Nanobody Mutations at the Surface of an N-Acetyltransferase

The target is an N-acetyltransferase from Naasia, or possibly one domain of it. The binding site spans several strands, nearby loops and helices toward the C-terminus.

Target sequence: MTDTTAHDTTAHDSTSNAAAGVPADSTVRFDADTNRYIIELGGAYAGFSQVVLRNDQVVFIHTVIDEKFEGHGLGSRLIKAALEDVRDKGKRIVAVCPFVTAYLTKHPEWASLRDRPTSELLSSLVG

Starting nanobody (VHH) sequence: QVQLVESGGRLVQTGGSLRLSCAASGDTKRIFFTGWFRQAPGKEREFVAAIYLRYDLTYYADSVAGRFTISRDNAKNTVALQMNSLKPEDTAIYYCAALSATPRGGMKKYWGQGTQVTVSS

Folding the sequences together gives this model.
């Protein structure tokens, strides 16, 4: 029985490329069961960005790319797709995760949607 | 399983200093975020300071910024809170807390037992 609890927001067709280069196809989806954006390459689970949903904010707290998939630009692709989804849902961005913070520094077009982490927000992460 | 144990809480005078320590044991390699929280009698627990372990990025509540410093010692698997210029309003039970990301994709939260800090006038 196929797991049907994940939201299917597949953005791209996937084509595996074993050479050390930019992946031809990868897919990013949001998993509501774990509150994660997940990136897959050729159907393989390659990494995730953990979020906490809060009011009108999506709070990015931890981003991991599996080391066997590093060097393929998957981290940036994951965050780009995640931020586009946040924007499309009319939400705002909070970067606690250093990976997302670095991405936002390099991509100032997102600045208008960005909120700074507050003490109240940080308190709520651990609860 | 992760266990967090705080130490170092005691009675100190206003203006004094105190260093708290949080020792982590068990499956600690998945911990990515550790923080200090405090709760005074009759009040809600509030954030004090946190550190994102991979990059040593630190966060502080406005009420403690400039007086408290959070740091870590990877060799001892501990996170410390140096508290300077203590005030009576810093009186509270101080809790260590940690976040981990498990292999199954869930986020887990761990809390220590707390250590009492009392600042007398």
């Amino acid at each position: 029985m196929t797991d049907t609890t994940a939201h299917d927001t597949t953005a791209h067709d996937s084509t595996s490329n074993a050479a050390a280069g930019v992946p031809a196809d990868s897919t990013v989806r949001f998993d509501a069961d774990t509150n994660r954006y997940i990136i897959e390459l050729g159907g393989a689970y390659a990494g995730f960005s953990q979020v906490v949903l809060r009011n009108d904010q999506v709070v990015f707290i931890h981003t991991v790319i599996d080391e066997k998939f590093e060097g393929h630009g998957l981290g940036s692709r994951l965050i780009k797709a995640a931020l586009e989804d946040v924007r499309d849902k009319g939400k705002r961005i909070v970067a606690v995760c250093p990976f997302v913070t670095a991405y936002l520094t390099k991509h100032p077009e997102w600045a208008s949607l960005r909120d700074r982490p507050t003490s109240e927000l940080l308190s709520s992460l651990v609860g | 399983q992760v266990q967090l144990v705080e130490s170092g809480g005691r009675l100190v005078q206003t203006g004094g200093s105190l260093r708290l320590s949080c020792a982590a044991s068990g499956d600690t390699k998945r911990i990515f975020f550790t923080g200090w929280f405090r709760q005074a009698p009759g009040k809600e627990r509030e954030f004090v300071a946190a550190i994102y372990l991979r990059y040593d990025l630190t966060y502080y509540a406005d009420s403690v910024a400039g007086r408290f410093t959070i740091s870590r010692d990877n060799a001892k698997n501990t996170v410390a809170l140096q508290m300077n210029s203590l005030k009576p309003e810093d009186t509270a039970i101080y809790y260590c807390a940690a976040l981990s990301a498990t292999p199954r994709g869930g986020m887990k939260k761990y809390w220590g037992q707390g250590t009492q800090v009392t600042v007398s006038s």

All structures and binding effects here are computed by a model rather than measured. Numbering is sequential along each chain and follows no antibody scheme. Mutations are always in the nanobody, and each mutant is built from and compared with the incumbent, the best design so far.

The first mutant is F32Y/A97N/T102N/G106P. In CDR1, Phe32 packs against target Ile61 and His62; in CDR3, Ala97 meets target Val126, while Thr102 and Gly106 graze target Arg36. Predicted binding is reduced. Tyr32 keeps His62 but loses Ile61, and Asn97 puts a polar amide against Val126. Either may outweigh the new backbone hydrogen bond from Asn102 to Arg36.

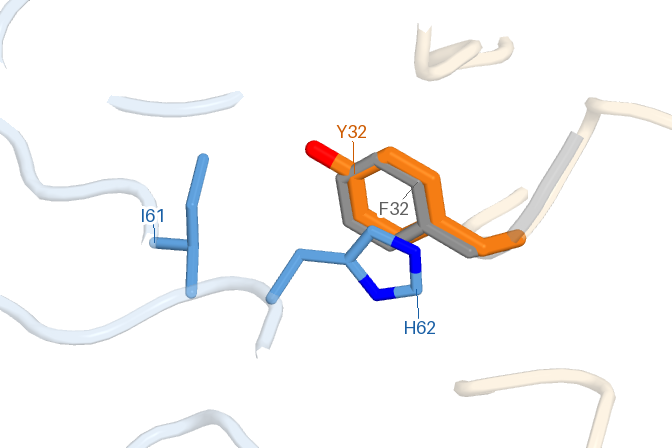
F32Y beside target Ile61 and His62, with the old side chain in gray, the new one in orange and target residues in blue. In every panel, a dashed line is a polar contact in that particular model; a bond that most other predictions lack is treated as absent in the text.

Y52G/Y59P replaces two CDR2 tyrosines. Tyr52 hydrogen-bonds to target His62 and the Ile61 backbone and rests on Cys97 and Pro98; Tyr59 bonds to the target's Val96 backbone and lies against Leu122. The result is a large predicted loss. The model cannot place the nanobody reliably, plausibly because both rings and their hydroxyls are gone.

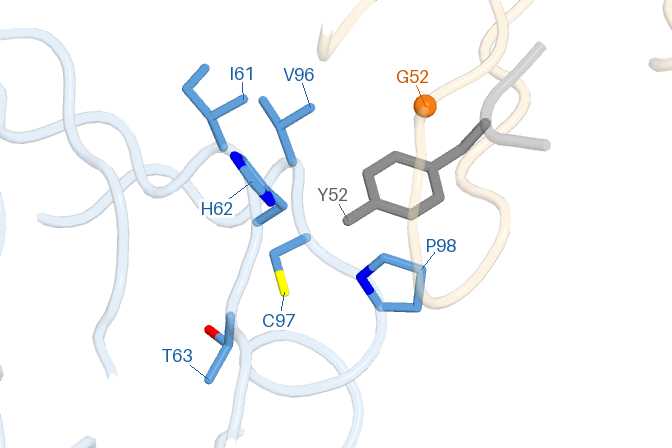
Y52G with target Ile61, His62, Val96, Cys97 and Pro98.

F32L/Y52F/T102S alters the two aromatic residues at target Ile61 and His62, along with the threonine near Arg36. Predicted binding is weaker. The nanobody shifts, Phe52 packs only on target Val96, and Tyr59 loses its hydrogen bond. The missing hydroxyl at 52 may have helped set the orientation, though Leu32 also gives up Ile61.

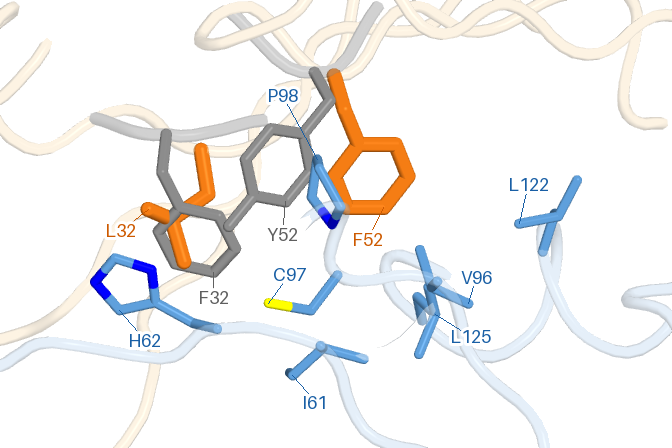
Y52F and F32L with target Ile61, His62, Val96 and Pro98.

Y52N/Y55F/L99F/K109Y changes Tyr52 and Tyr55, both on target Pro98, and CDR3 residues Leu99 and Lys109, both on target Val126. Lys109 also bonds to the target's Leu125 backbone. Predicted binding falls sharply. No dependable binding geometry emerges, so the cause is uncertain, but asparagine probably cannot match the reach of a ring at 52.

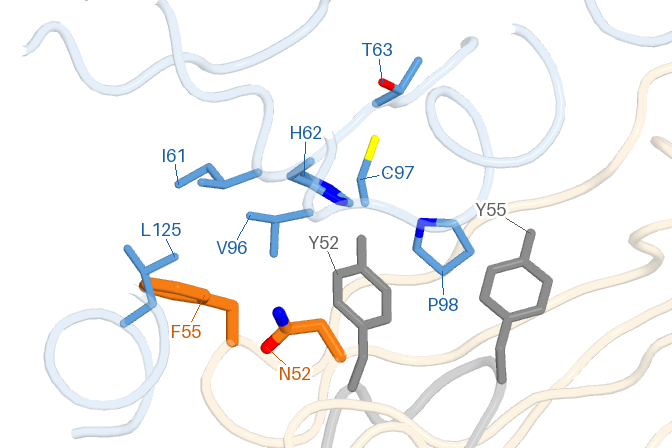
Y52N and Y55F with target Ile61, His62, Cys97 and Pro98.

In F33Y/L57M, the original Phe33 packs on target Val96, and Leu57 in CDR2 only brushes Pro98. Predicted binding is improved, and this mutant becomes the incumbent. Met57 lies against target Pro98 and Thr101. Tyr33 makes little contact, while Tyr52 gains packing on target Ile61 and Val96 and loses its bond to His62. Methionine's longer, flexible chain is a plausible contributor, although the mutations are not tested separately.

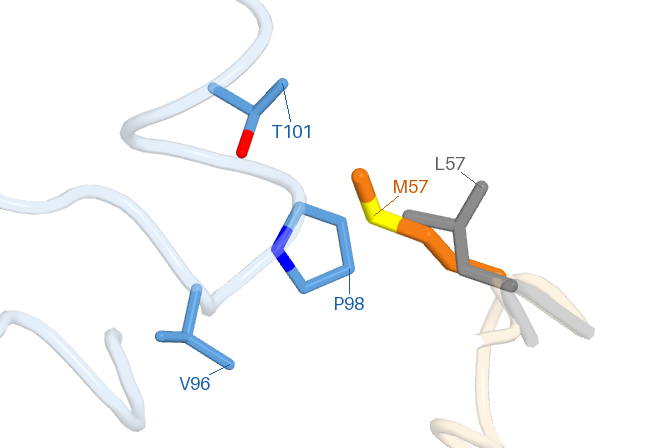
L57M with target Val96, Pro98 and Thr101.

T102S/P103I moves to CDR3, where Thr102 now has a backbone hydrogen bond to target Arg36 and Pro103 hardly reaches that residue. Predicted binding is essentially unchanged, so the incumbent stays. Ser102 keeps the bond, and Ile103 adds its own while packing on target Tyr45, Phe48 and Val64. Why these additions bring no gain is unclear.

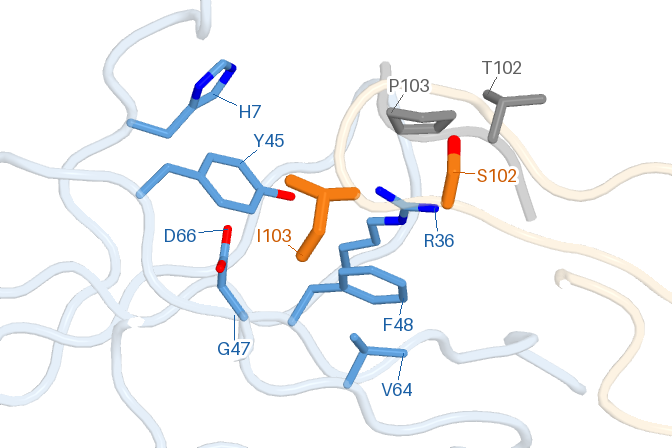
P103I and T102S with target Arg36, Tyr45, Phe48 and Val64.

F32T/P103F/G105Y replaces Phe32, on target His62, and two residues at the fringe of target Arg36. The model predicts weaker binding. Phe103 spreads over the target from Tyr45 to Asp66, but the nanobody moves and Tyr52 loses target Ile61 and Val96. The added contacts may come at the expense of more useful ones.

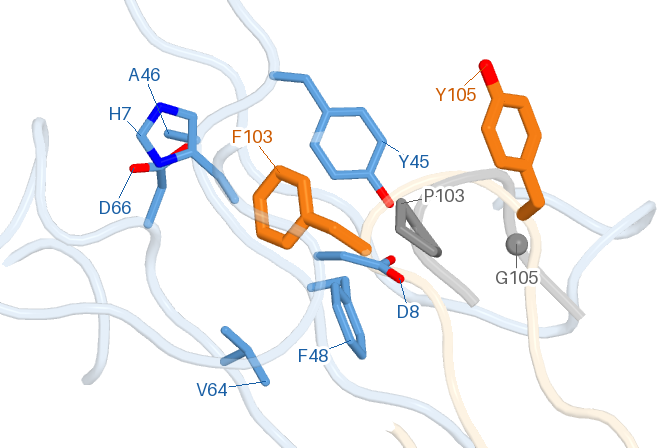
P103F and G105Y with target Tyr45, Phe48, Val64 and Asp66.

In I31V/F32L/Y59G, Ile31 has no lasting contact, Phe32 meets target His62, and Tyr59 bonds to target Val96 and packs on it, Pro117 and Leu122. A large predicted loss follows. Gly59 scarcely reaches Leu122, the complex rearranges, and Tyr52 again leaves Ile61 and Val96. Stripping the ring from this nonpolar patch is a likely cause.

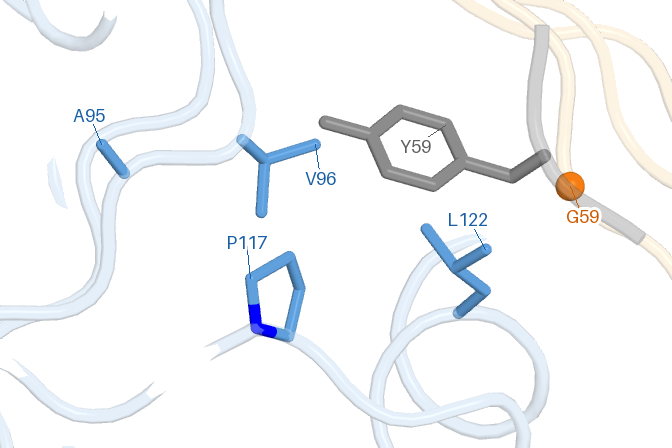
Y59G with target Ala95, Val96, Pro117 and Leu122.

T102S/P103I/M107L revisits the pair beside target Arg36 and also changes Met107, which packs on target Ile61. Predicted binding is stronger, and all three mutations enter the incumbent. Leu107 contacts target Gln50 as well as Ile61, and Ile103 lies on target Tyr45, Phe48 and Asp66. Because the pair alone was neutral, M107L makes the difference in this background, perhaps because branched leucine fits the strand surface more snugly.

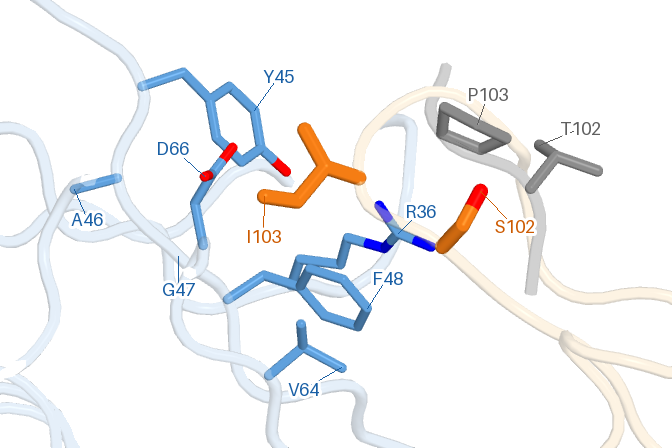
P103I and T102S with target Arg36, Tyr45, Phe48 and Asp66.

R54Y/A101H changes Arg54 in CDR2, which has no stable partner, and Ala101 in CDR3, which sits on target Phe48. Predicted binding is greatly reduced. Both new rings reach target His62, but Ile103 loses target Phe48 and Asp66, and framework Phe47 loses a backbone bond to target Ser123. The added bulk may push CDR3 out of place.

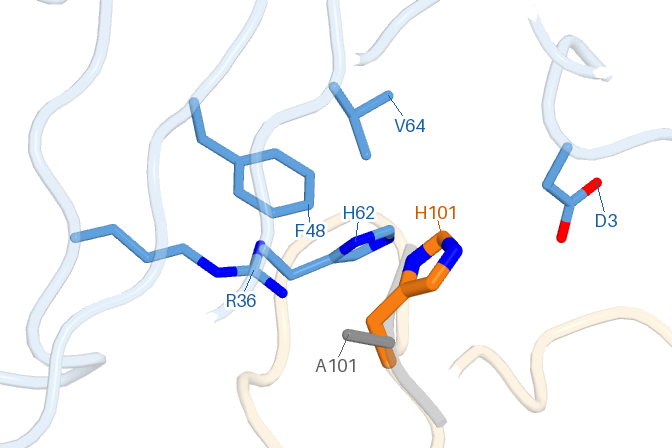
A101H with target Phe48, His62 and Val64.

Y33E/Y52W replaces Tyr33, loosely beside target Leu122, Leu125 and Val126, and Tyr52, which spans Ile61 to Pro98. There is no clear change in predicted binding, and neither mutation is kept. Glu33 makes almost no contact. Trp52 preserves the bond to the Ile61 backbone and trades packing on Ile61 for Leu125, suggesting that another large ring with a hydrogen-bond donor can serve here.

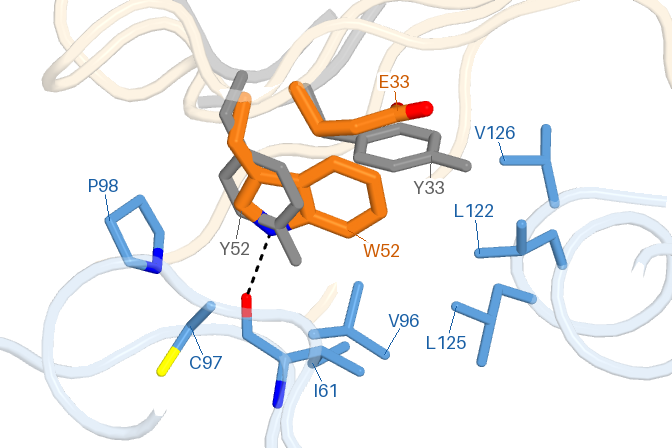
Y52W and Y33E with target Ile61, Val96, Pro98, Leu125 and Val126.

R54Q/L107V changes the unengaged Arg54 and shortens Leu107, which lies across target Gln50 and Ile61. This gives a predicted loss. Gln54 only skims target Pro98, and Val107 retains Gln50 alone. Valine may be too short to cover Ile61.

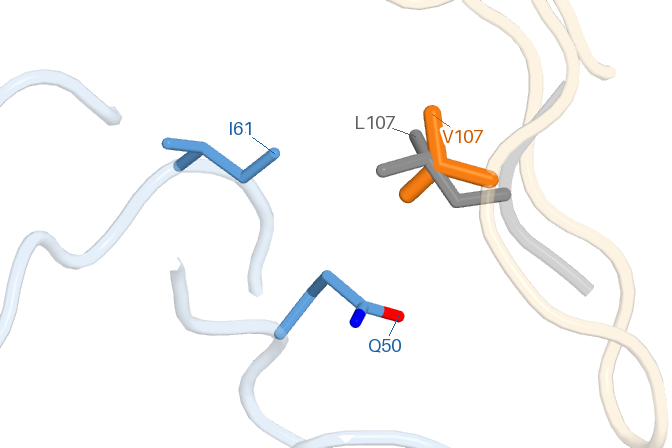
L107V with target Gln50 and Ile61.

Y52W/L107R alters two residues that both pack on target Ile61. Predicted binding declines. Trp52 makes the same contacts as before, while Arg107 bonds to the target's Leu125 backbone but leaves Gln50. Tryptophan was tolerated alongside Glu33, so the long, charged arginine is the likelier cause.

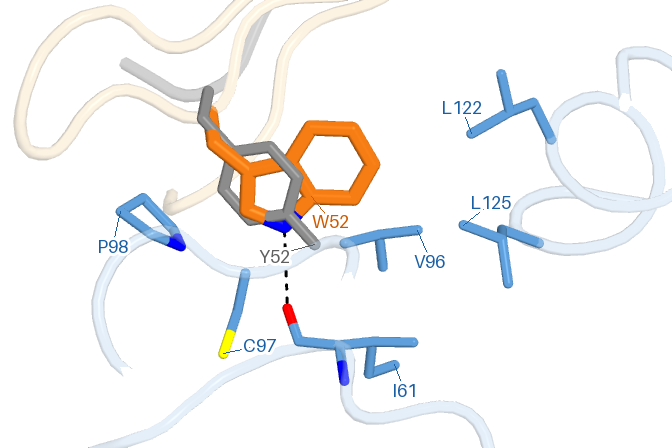
Y52W with target Ile61, Val96, Cys97, Pro98 and Leu125.

R54Y/Y55T/Y59L/L99G replaces Arg54, which is free of the target, and the residues covering target Pro98, Val96 with Leu122, and Val126, respectively. Predicted binding is much weaker. Leu59 keeps Leu122 but neither packs on nor bonds to Val96, and Gly99 loses Val126. Smaller side chains probably leave these nonpolar surfaces poorly covered.

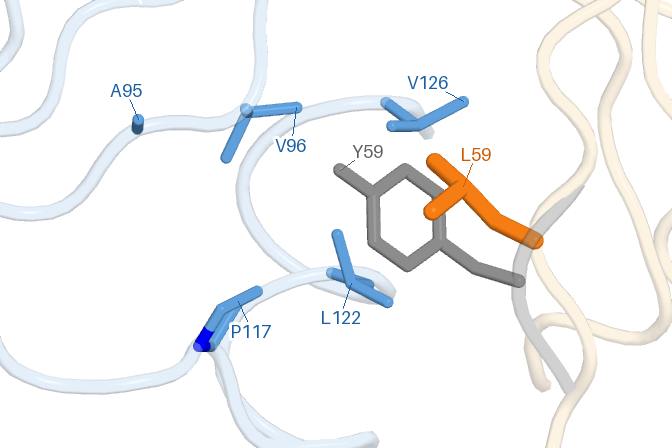
Y59L with target Val96, Pro117 and Leu122.

In R54K/I103R/K109A, Arg54 again has no partner, Ile103 rests on target Tyr45, Phe48 and Asp66, and Lys109 on target Val126. The outcome is a predicted loss. Arg103 forms a salt bridge with Asp66 but leaves Phe48, and Tyr52 loses target Ile61 and Val96. An exposed charge pair, competing with water, may not repay that lost packing.

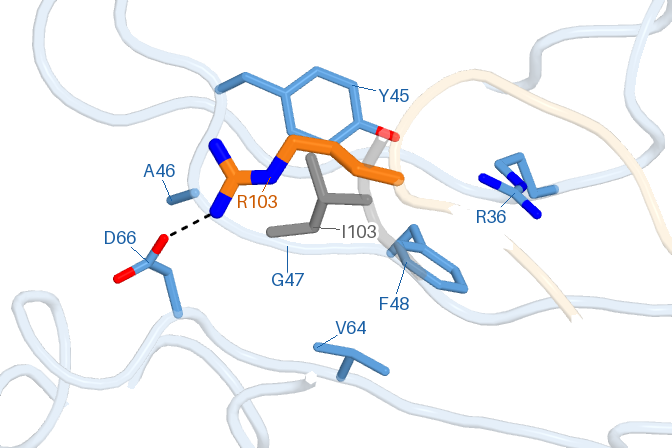
I103R with target Arg36, Tyr45, Phe48 and Asp66.

F32V/Y55H/L99W/I103N touches residues all around the site: Phe32 on target Ile61 and His62, Tyr55 on Pro98, Leu99 on Val126, and Ile103 on Tyr45, Phe48 and Asp66. Predicted binding drops steeply. Trp99 gains target Leu125, but Asn103 abandons its patch, Val32 loses Ile61, and Tyr52 is dislodged as the nanobody shifts. Several packing losses probably add up.

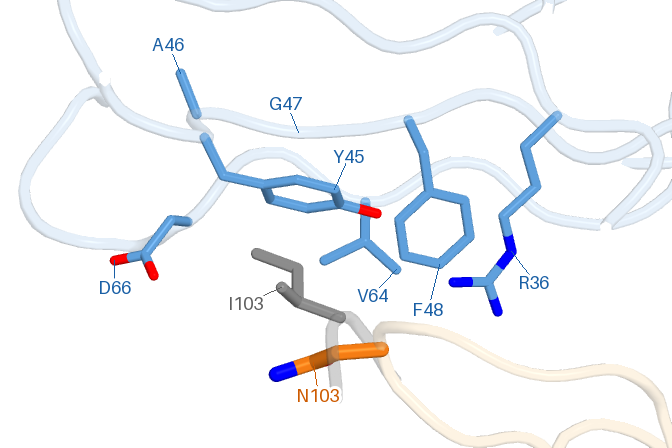
I103N with target Arg36, Tyr45, Phe48 and Asp66.

K29R/R30D/G105E/G106P changes two CDR1 residues with no persistent contact and two CDR3 glycines. Gly105 bonds through its backbone to target Arg36, which Gly106 only grazes. The result is a predicted gain, and this mutant takes over as incumbent. Contacts hardly change, apart from Phe47 regaining target Ser119, so they do not explain it. A stiffer loop or added negative charge near Arg36 could help, but no mutation is isolated, and G106P also appeared in an earlier predicted loss.

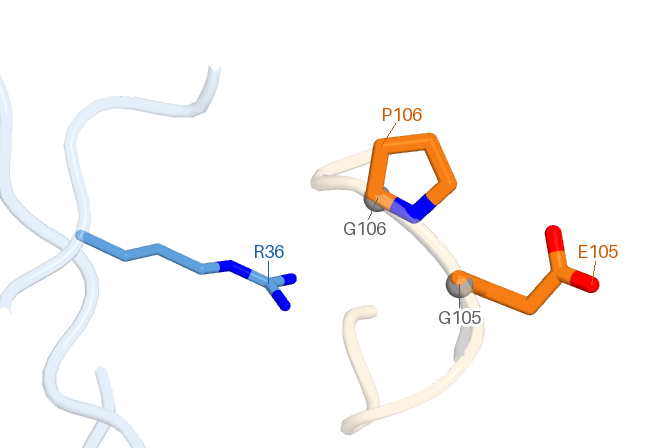
G105E and G106P beside target Arg36.

Y59G/L107Y replaces Tyr59, on target Val96, Pro117 and Leu122, and Leu107, on target Gln50 and Ile61. Predicted binding is far weaker. Tyr107 keeps both partners and adds a bond to the target's Leu125 backbone, but Gly59 loses contact, and neighboring Tyr52 and Met57 lose some packing. This suggests that Tyr59 supports the wider CDR2 surface.

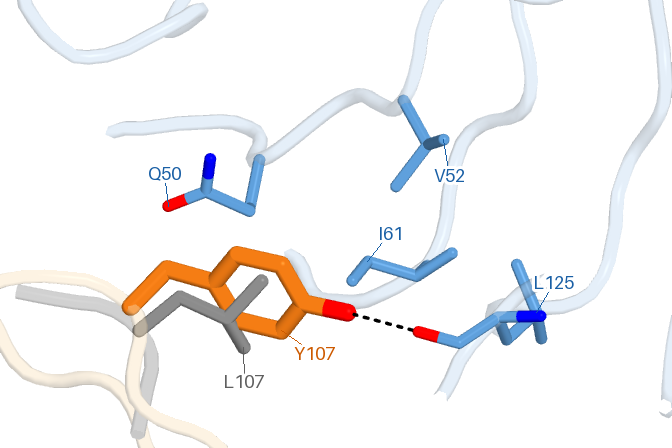
L107Y with target Gln50, Val52, Ile61 and Leu125.

The best design overall carries K29R/R30D/F33Y/L57M/T102S/P103I/G105E/G106P/M107L. Its predicted binding is much stronger than that of the starting nanobody, and its interface is modelled with confidence.

Final sequence: QVQLVESGGRLVQTGGSLRLSCAASGDTRDIFYTGWFRQAPGKEREFVAAIYLRYDMTYYADSVAGRFTISRDNAKNTVALQMNSLKPEDTAIYYCAALSASIREPLKKYWGQGTQVTVSS

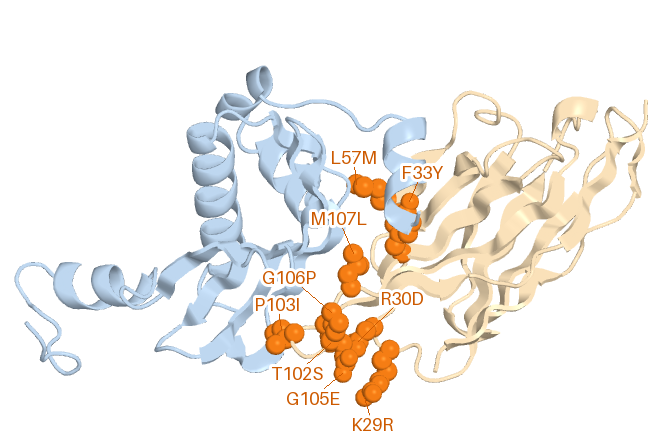
The final complex, with the target in pale blue, the nanobody in pale orange and side chains that differ from the start as orange spheres.

The predictions favor a binder that covers the target's nonpolar surfaces with rings able to hydrogen-bond to its backbone. Nanobody position 52 suits tyrosine, or possibly tryptophan, reaching target Ile61 and Val96 through Pro98. Position 59 favors tyrosine over target Val96 and Leu122: every mutant lacking it shows a large predicted loss, though always with other mutations present. Phe32 and Tyr55 are likewise best retained, and methionine at 57 extends coverage to target Thr101.

In CDR3, the predictions favor leucine at 107 across target Gln50 and Ile61, a small residue at 101, and a loop whose backbone bonds to target Arg36, with isoleucine accommodated at 103. Leu99, Lys109 and framework Phe37, Phe47 and Trp111 cover the target's C-terminal helical region, especially Val126, although the framework residues remain untested. The changes to avoid are shrinking the CDR2 tyrosines, shortening or charging position 107, and adding bulk or polar contacts that displace existing packing.